The starting design was a 70-residue minibinder directed against a DUF177 domain-containing protein from Eubacterium. Nothing described here was made or assayed, and all structures and binding effects are predictions.

Target sequence: MLIDLSTLISDNSKTCTVDTEIEAKTFDINGFKYPYEDGKVNILFKCEDGKLKIIGQIKATIIMLCDRCLSDVKKQFDIAYNNEIDMNETGLQTGADEEYPFIEDKQFCTEQFVYNEILTRLPMKVLCKEDCKGLCPKCGKNLNDGSCNCERAEIDPRMSKFQDVFNQFKEV

Starting design: SKKRRRLILAKQIIQKFKNFARKKGQPIDYGDDEEGSIYKLISRFVEEDRFPSDEELEELYKEYKKLINQ

Folding the sequences together gives this model.
């Protein structure tokens, strides 16, 4: 959704409020798509003396994948944004500014805002649970659901040489 | 703001690498120290302000597998 800030910026006595659902169906990173389960954004815009104040809240749930076992993981975000932008000290009066990719030609892009704020808060490790056992590297069984025969083949230290050679052939 | 852009790029590269590893059938396994190790693997791309190529992703994956095998 694009929000025109032109009149707000020219009229210092007004505010603008947006309260909407996130329109995108997926949160996209480099072509990989993570479904939104839900998402809402609300934003208050206030312009005074050439300064644009943006007060926003993003509440979203994104379905991601566990980094160890690939099961679905619901990641909840509750993001508070509060910033004051001096329009005369940015490129935003003449078009765009790299620091604020969600504003161009005095148009505010909610999708770009949500993307930017969620991405900066995305955890580096996504696990279904803290002690996730992951997948068996040999057969792909989810070890959280039980064991497989591959684990019982743990090697006597005197036999580890054979396992190392075997693993080299499997790692193609 | 340069620091924020570098953080964003790092997260994008990490996610791209995670997806590459998933397609290889072995997800990235994070131990206590692996998050720092993954940053080290990708740090040059952040410094160069670019994404790894498919060939570079393959090289990162081979290096990652050495790390998890100790």
């Amino acid at each position: 959704m694009l929000i025109d800030l032109s009149t707000l910026i020219s009229d210092n006595s007004k505010t603008c409020t947006v309260d909407t659902e996130i329109e995108a169906k997926t949160f996209d990173i480099n072509g990989f798509k993570y479904p939104y389960e839900d998402g809402k954004v609300n934003i208050l815009f206030k312009c005074e003396d050439g300064k644009l104040k943006i007060i926003g809240q993003i509440k979203a749930t994104i379905i991601m994948l566990c980094d160890r076992c690939l099961s679905d993981v619901k990641k909840q975000f509750d993001i508070a944004y509060n910033n004051e932008i001096d329009m005369n000290e940015t490129g935003l009066q003449t078009g765009a500014d790299e620091e604020y990719p969600f504003i161009e030609d005095k148009q505010f892009c909610t999708e770009q805002f949500v993307y930017n704020e969620i991405l900066t808060r995305l955890p580096m490790k996504v696990l279904c649970k803290e002690d996730c056992k992951g997948l068996c590297p040999k057969c792909g069984k989810n070890l959280n659901d039980g064991s497989c025969n591959c684990e019982r083949a743990e090697i006597d230290p005197r036999m580890s040489k054979f396992q190392d050679v075997f693993n080299q052939f499997k790692e193609v | 703001s340069k620091k924020r852009r570098r953080l964003i790029l790092a997260k994008q590269i990490i996610q791209k690498f995670k997806n590459f590893a998933r397609k290889k059938g072995q997800p990235i396994d994070y131990g206590d120290d692996e998050e720092g190790s993954i940053y080290k693997l990708i740090s040059r791309f952040v410094e160069e302000d670019r994404f790894p190529s498919d060939e570079e992703l393959e090289e990162l994956y081979k290096e990652y597998k050495k790390l998890i095998n100790q």

The binder lay with its first helix across the target. Near the N-terminus, its R4 and R5 formed salt bridges with target E117 and E98. Further along, K11 hydrogen-bonded to the backbone of target L122, while K18 and R22 paired with target D67. From the following loop, binder D29 reached target R68, and Y30 rested against target M124 and K125.

## Mutant 1

K18->T with K65->H was predicted to strongly disfavor binding. No reliable pose emerged, and the starting sequence remained the working design. Binder K18 had engaged both target D67 and the backbone of M124, whereas K65 had no stable contact. The likelier cause was therefore the short, uncharged threonine.

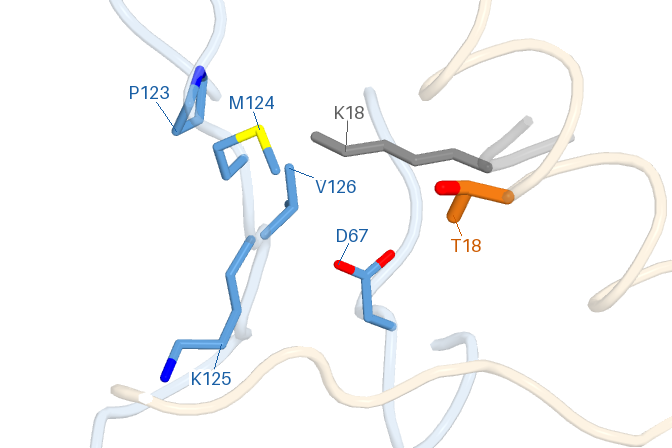
K18->T near target D67 and M124, with the old side chain gray, the new one orange and target residues blue. Here and below, any dashes link polar atoms that lie close in one sampled model; only those that persist from model to model count as bonds in the text.

## Mutant 2

E35->P with F51->I was computed to perform much like the working design and was not kept. Proline only grazed target M124, where glutamate had packed, and isoleucine lost the phenylalanine's contact with target N30. Both contacts appeared dispensable.

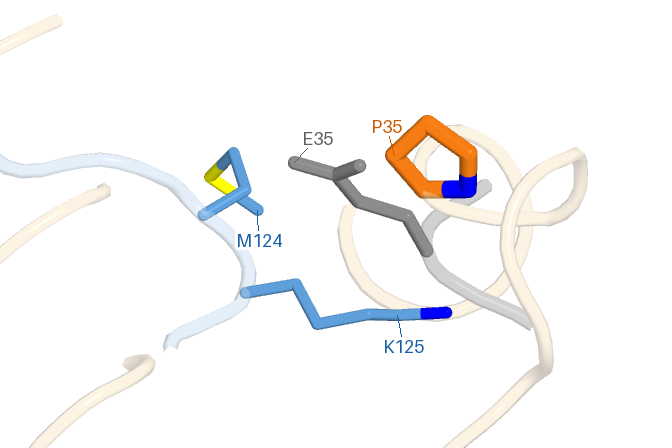
E35->P beside target M124 and K125.

## Mutant 3

R5->K with N19->W was expected to strengthen the complex, and this mutant became the working design. Lysine preserved the salt bridge to target E98. Asparagine had packed only against target F32, but tryptophan also reached Y34, L65, V165, F166 and F169, and hydrogen-bonded to Y34. Covering this hydrophobic patch with a large ring probably supplied the gain, although neither change was tried alone.

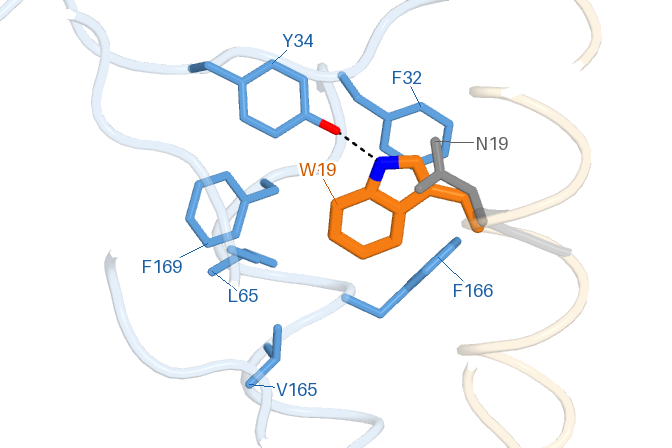
N19->W among target F32, Y34, L65 and F166, with the old binder overlaid on the new pose.

## Mutant 4

K16->Q with P27->K disfavored binding in the prediction and was set aside. Position 16 barely reached target N30 either way. Proline had packed against target F162; lysine instead lay against target R68 and hydrogen-bonded to the K133 backbone, while binder R22 lost contact with target L70. Trading a nonpolar contact for a positive charge beside arginine may have been costly.

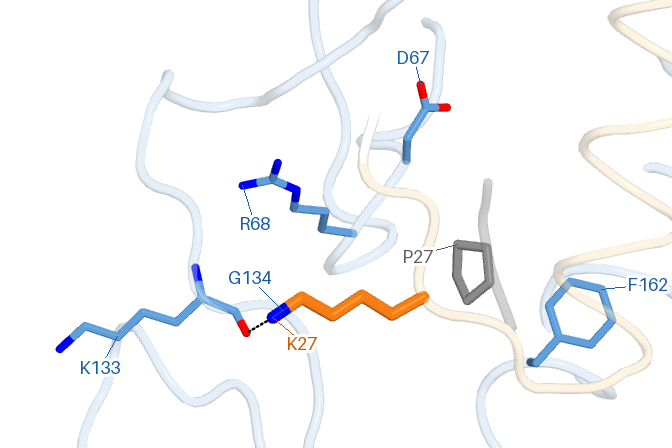
P27->K with target R68, K133 and F162.

## Mutant 5

K11->L with R22->N was modelled as a large regression from the working design, and no dependable pose was found. Leucine could not reproduce the lysine's hydrogen bond to the target L122 backbone, nor asparagine the arginine's salt bridge to target D67. Either loss could have been responsible.

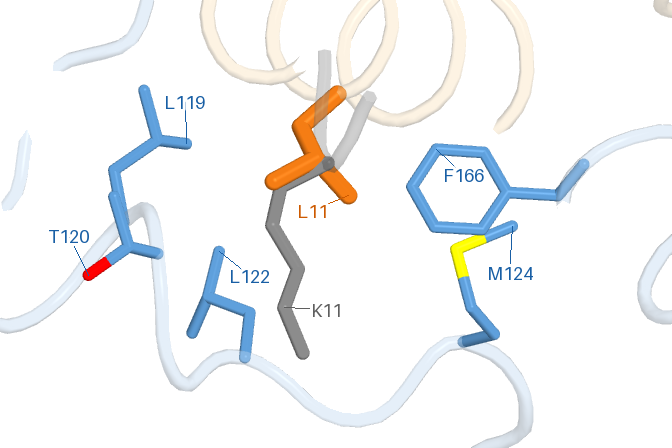
K11->L near target L119, T120 and L122.

## Mutant 6

K11->R with R22->Q was expected to weaken the complex severely, again leaving no reliable pose. Position 11 stayed positive this time, so charge there was not sufficient. Arginine's bulkier tip may have fitted poorly, or neutralizing position 22 may have been enough to unseat the binder from target D67.

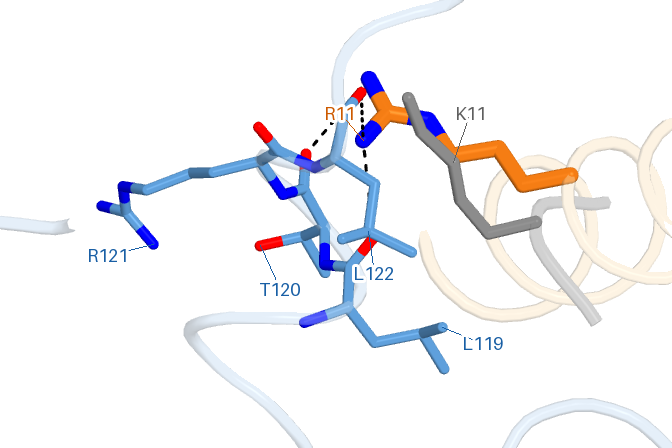
K11->R near target L119, T120 and L122.

## Mutant 7

R4->Y with K5->Y was predicted to favor binding, and both changes were carried forward. Binder R4 had paired with target E117 but sat near the like charge of R121. Y4 hydrogen-bonded to E117 and packed against target E99, P101, F102, N116 and T120. Y5 lay against target E98, whose salt bridge passed to binder K2, and the backbone of binder residues 3 to 5 hydrogen-bonded to target E99. The rings thus seemed to add packing while both glutamates, E98 and E117, kept polar partners.

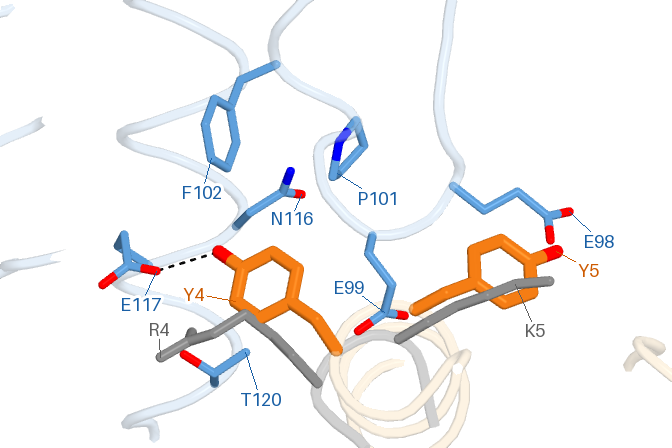
R4->Y and K5->Y against target E98, E99, P101, F102 and E117.

## Mutant 8

K11->Y with Q12->S was a predicted regression from the working design. The binder shifted into a different pose, with Y11 packed against target I29, Y34, L122 and M124 and hydrogen-bonded to Y34. The hydrogen bonds from binder K11 to target L122 and from Q12 to target Y115 disappeared, although serine still bonded to target N30. The new aromatic packing apparently did not compensate.

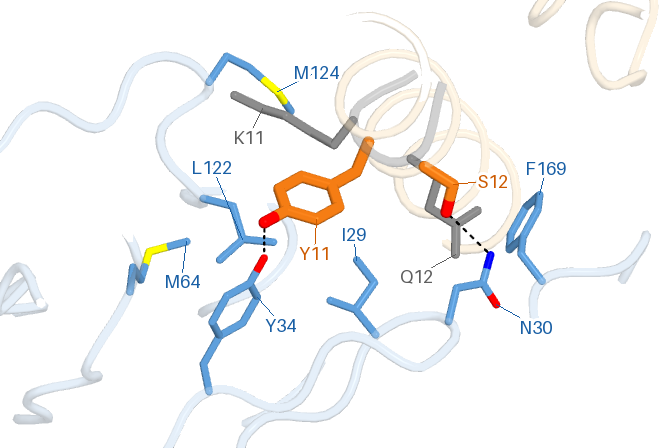
K11->Y and Q12->S near target I29, N30, Y34 and L122, with the old binder overlaid on the new pose.

## Mutant 9

K3->E with Y5->E was expected to weaken the complex greatly. The backbone hydrogen bonds from binder residues 3 to 5 to target E99 vanished, as did the salt bridge from binder K2 to target E98. Placing two glutamates near this acidic loop most plausibly repelled the binder's N-terminus.

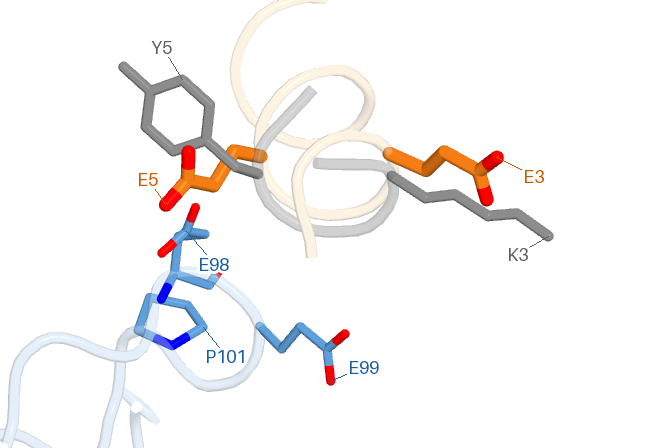
K3->E and Y5->E near target E98, E99 and P101.

## Mutant 10

K16->L with G31->A favored binding in the model, and the pair entered the working design. Alanine packed against target K125, which glycine had only brushed, while leucine lightly touched target N30 and F32. Binder Y30 gained contact with target D67, and E35 lost its packing on target M124. The added methyl group may have seated the loop more snugly, though leucine could also have contributed.

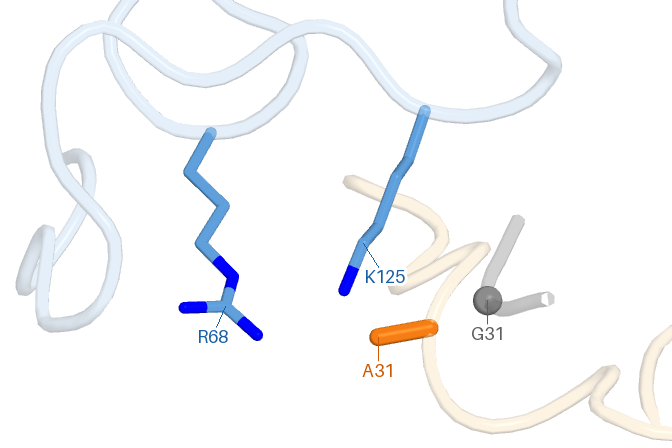
G31->A beside target R68 and K125.

## Mutant 11

Y4->P with L7->T was computed to fall far behind the working design. Proline kept only target E99 from the tyrosine's broad footprint, and threonine scarcely reached target T120, where leucine had packed. Neighboring binder residues also lost their bonds to target E98 and E99. Proline lacks both an aromatic ring and a backbone NH, which may explain why the whole segment loosened.

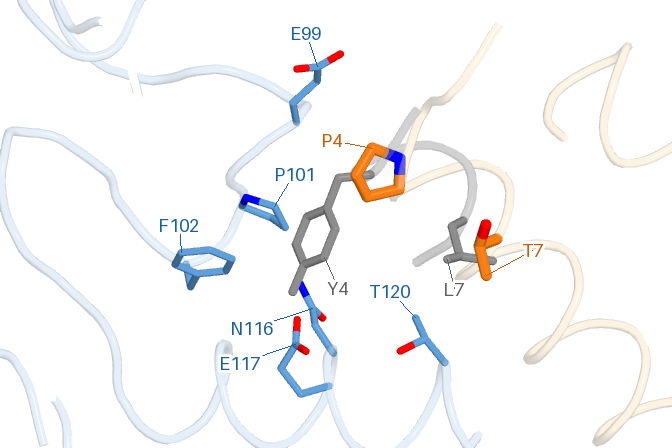
Y4->P and L7->T near target E99, P101, F102 and T120.

## Mutant 12

D29->N with F51->L was expected to weaken the complex. Position 51 remained at the fringe of target N30, but the salt bridge from position 29 to target R68 became a neutral hydrogen bond. Since an earlier change at 51 had been tolerated, the lost charge was the more probable cause.

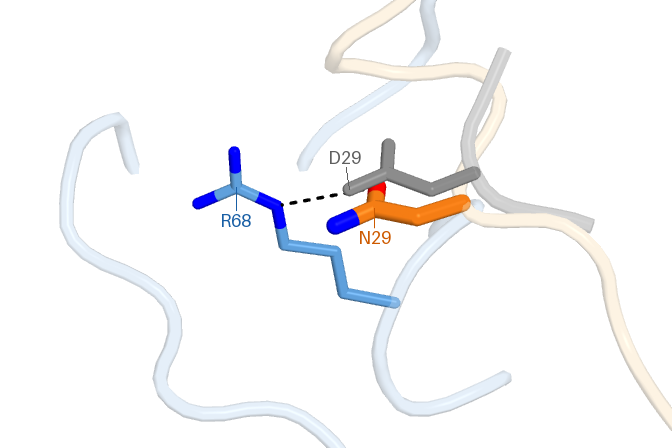
D29->N facing target R68.

## Mutant 13

I38->V with Y64->F was predicted to disfavor binding. Valine still packed against target M124, while phenylalanine lost the tyrosine's faint contact with it. Elsewhere, binder W19 stopped packing on target Y34, and Y30 on target D67. The small local differences did not clearly explain the result.

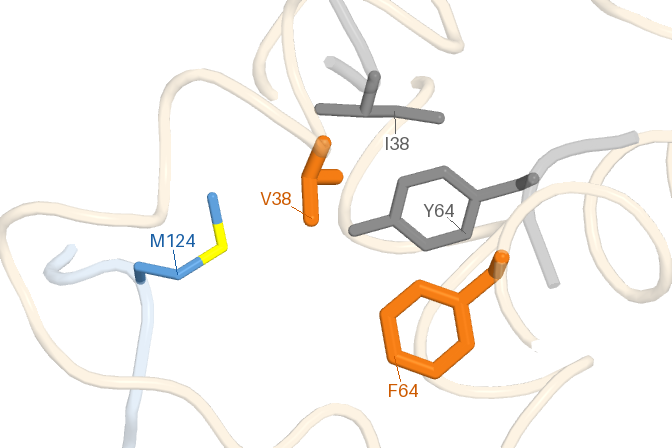
I38->V and Y64->F near target M124.

## Mutant 14

I8->V with Y30->L was modelled as a step back from the working design. Valine retained the contact with target N116. Tyrosine had spanned target D67, M124 and K125, whereas leucine reached only M124. That narrower coverage may have outweighed the packing gained by nearby binder residues.

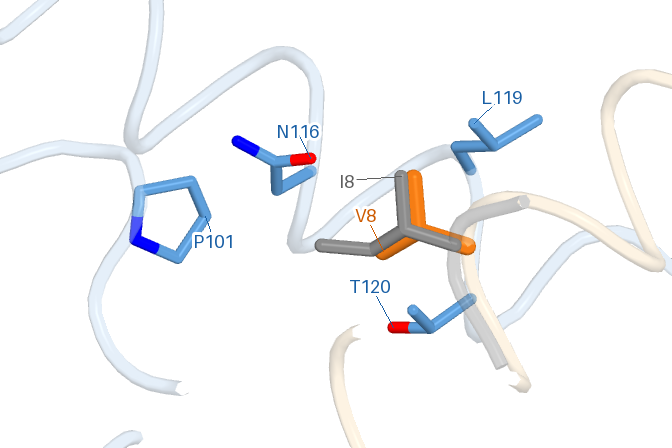
I8->V among target P101, N116, L119 and T120.

## Mutant 15

K11->G with I38->M was expected to give a weaker complex. Methionine packed against target M124 as isoleucine had, but glycine gave up the lysine's packing on target L119 and T120 and its hydrogen bond to L122. The missing side chain, together with glycine's low helix propensity, offered the simplest explanation.

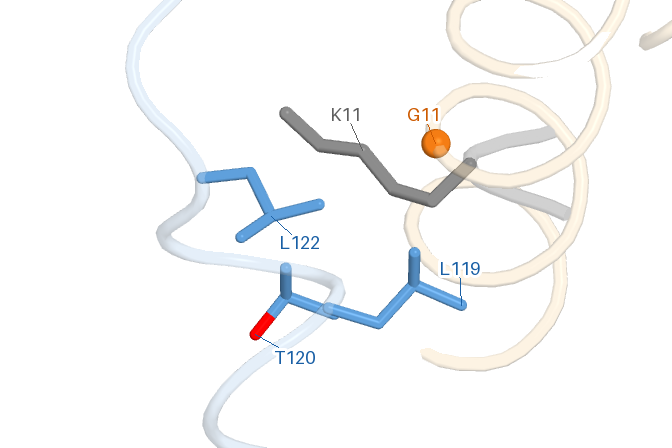
K11->G beside target L119, T120 and L122.

## Mutant 16

I8->M with K18->N was predicted to disfavor binding heavily, and no pose could be assigned with confidence. Binder I8 had packed against target N116, while K18 had linked target D67 and the M124 backbone. Asparagine, like threonine earlier, was short and neutral, suggesting that position 18 needed lysine's reach and charge, although methionine may have shared the blame.

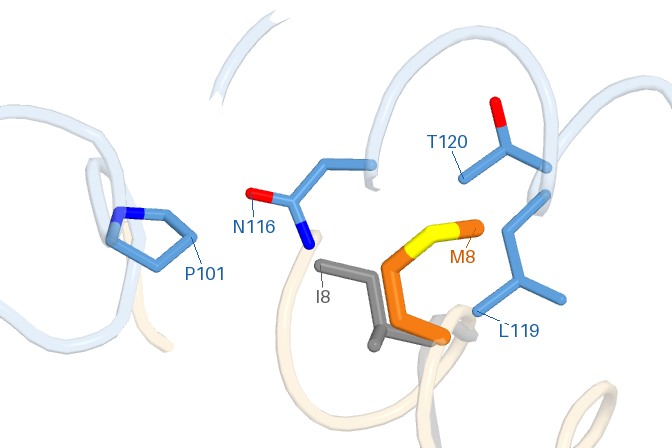
I8->M near target N116, L119 and T120, with the mutant overlaid on the earlier design's pose.

## Mutant 17

S1->H with K11->L was a large computed regression from the working design. Position 1 hardly touched target E99 in either form. Leucine preserved the packing on target L119 and T120 but lost the hydrogen bond to L122, and binder Y4, Q12 and Y30 each shed some packing. With R22 intact this time, the result implicated position 11 more directly.

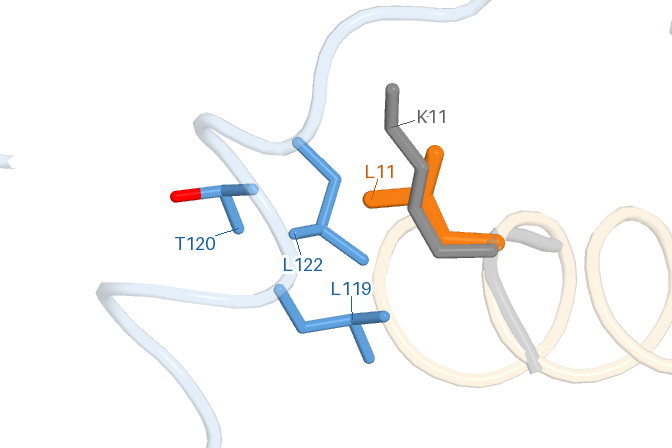
K11->L against target L119, T120 and L122.

## Mutant 18

K11->Q with L16->A was expected to weaken the complex and was not kept. Glutamine retained the hydrogen bond to target L122 and the packing on L119, but not on T120, while alanine lost a light contact with target F32. Lysine's length and charge may have mattered beyond the hydrogen bond, or the smaller residue at 16 may have carried the cost.

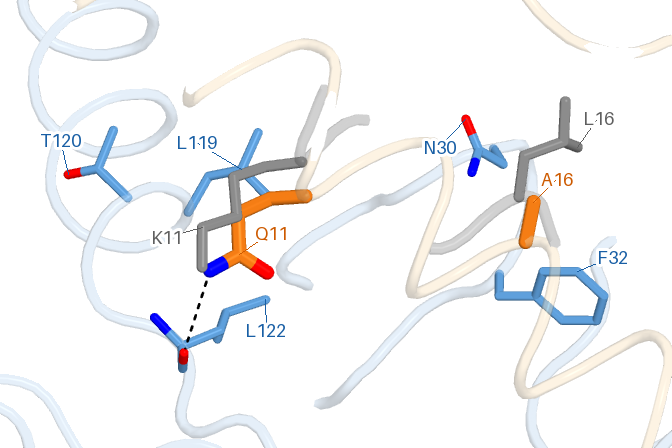
K11->Q and L16->A near target N30, F32, L119 and L122.

## The final design and the target's preferences

The best design overall was mutant 10, which carried R4->Y, R5->Y (by way of lysine), K16->L, N19->W and G31->A. It was predicted to bind far better than the starting design, through a confidently modelled interface.

Final design: SKKYYRLILAKQIIQLFKWFARKKGQPIDYADDEEGSIYKLISRFVEEDRFPSDEELEELYKEYKKLINQ

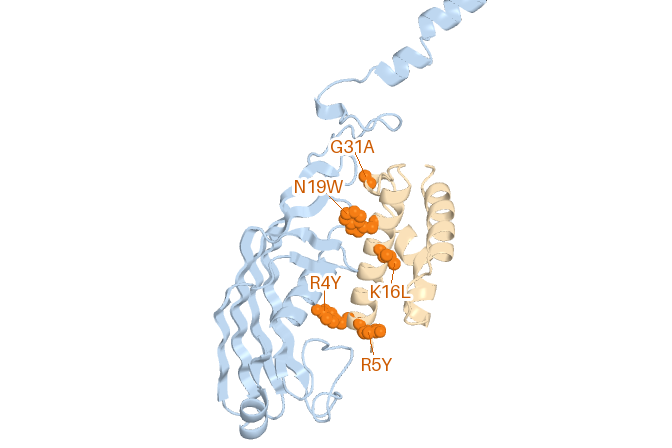
The final complex, with the target pale blue, the binder pale orange and the side chains that differ from the start as orange spheres.

Because changes came in pairs, preferences at single positions remained inferences. The predictions favored long, positive side chains in the binder's first helix: K11 at the target L122 backbone, and K18 and R22 at target D67. They also favored aromatic rings on either side, with Y4 over target P101 and F102, Y5 against target E98, and W19 on the patch formed by target F32, Y34 and L65. In the binder's loop, they favored a negative charge at 29 facing target R68, a broad ring at 30 over target M124 and K125, and alanine at 31, which arrived with leucine at 16. Binder positions 35 and 51 appeared tolerant.

The predictions argued against replacing K11, shortening or neutralizing K18 or R22, and putting proline at position 4. They likewise disfavored acidic residues near target E98 and E99 and, more tentatively, an added positive charge beside target R68.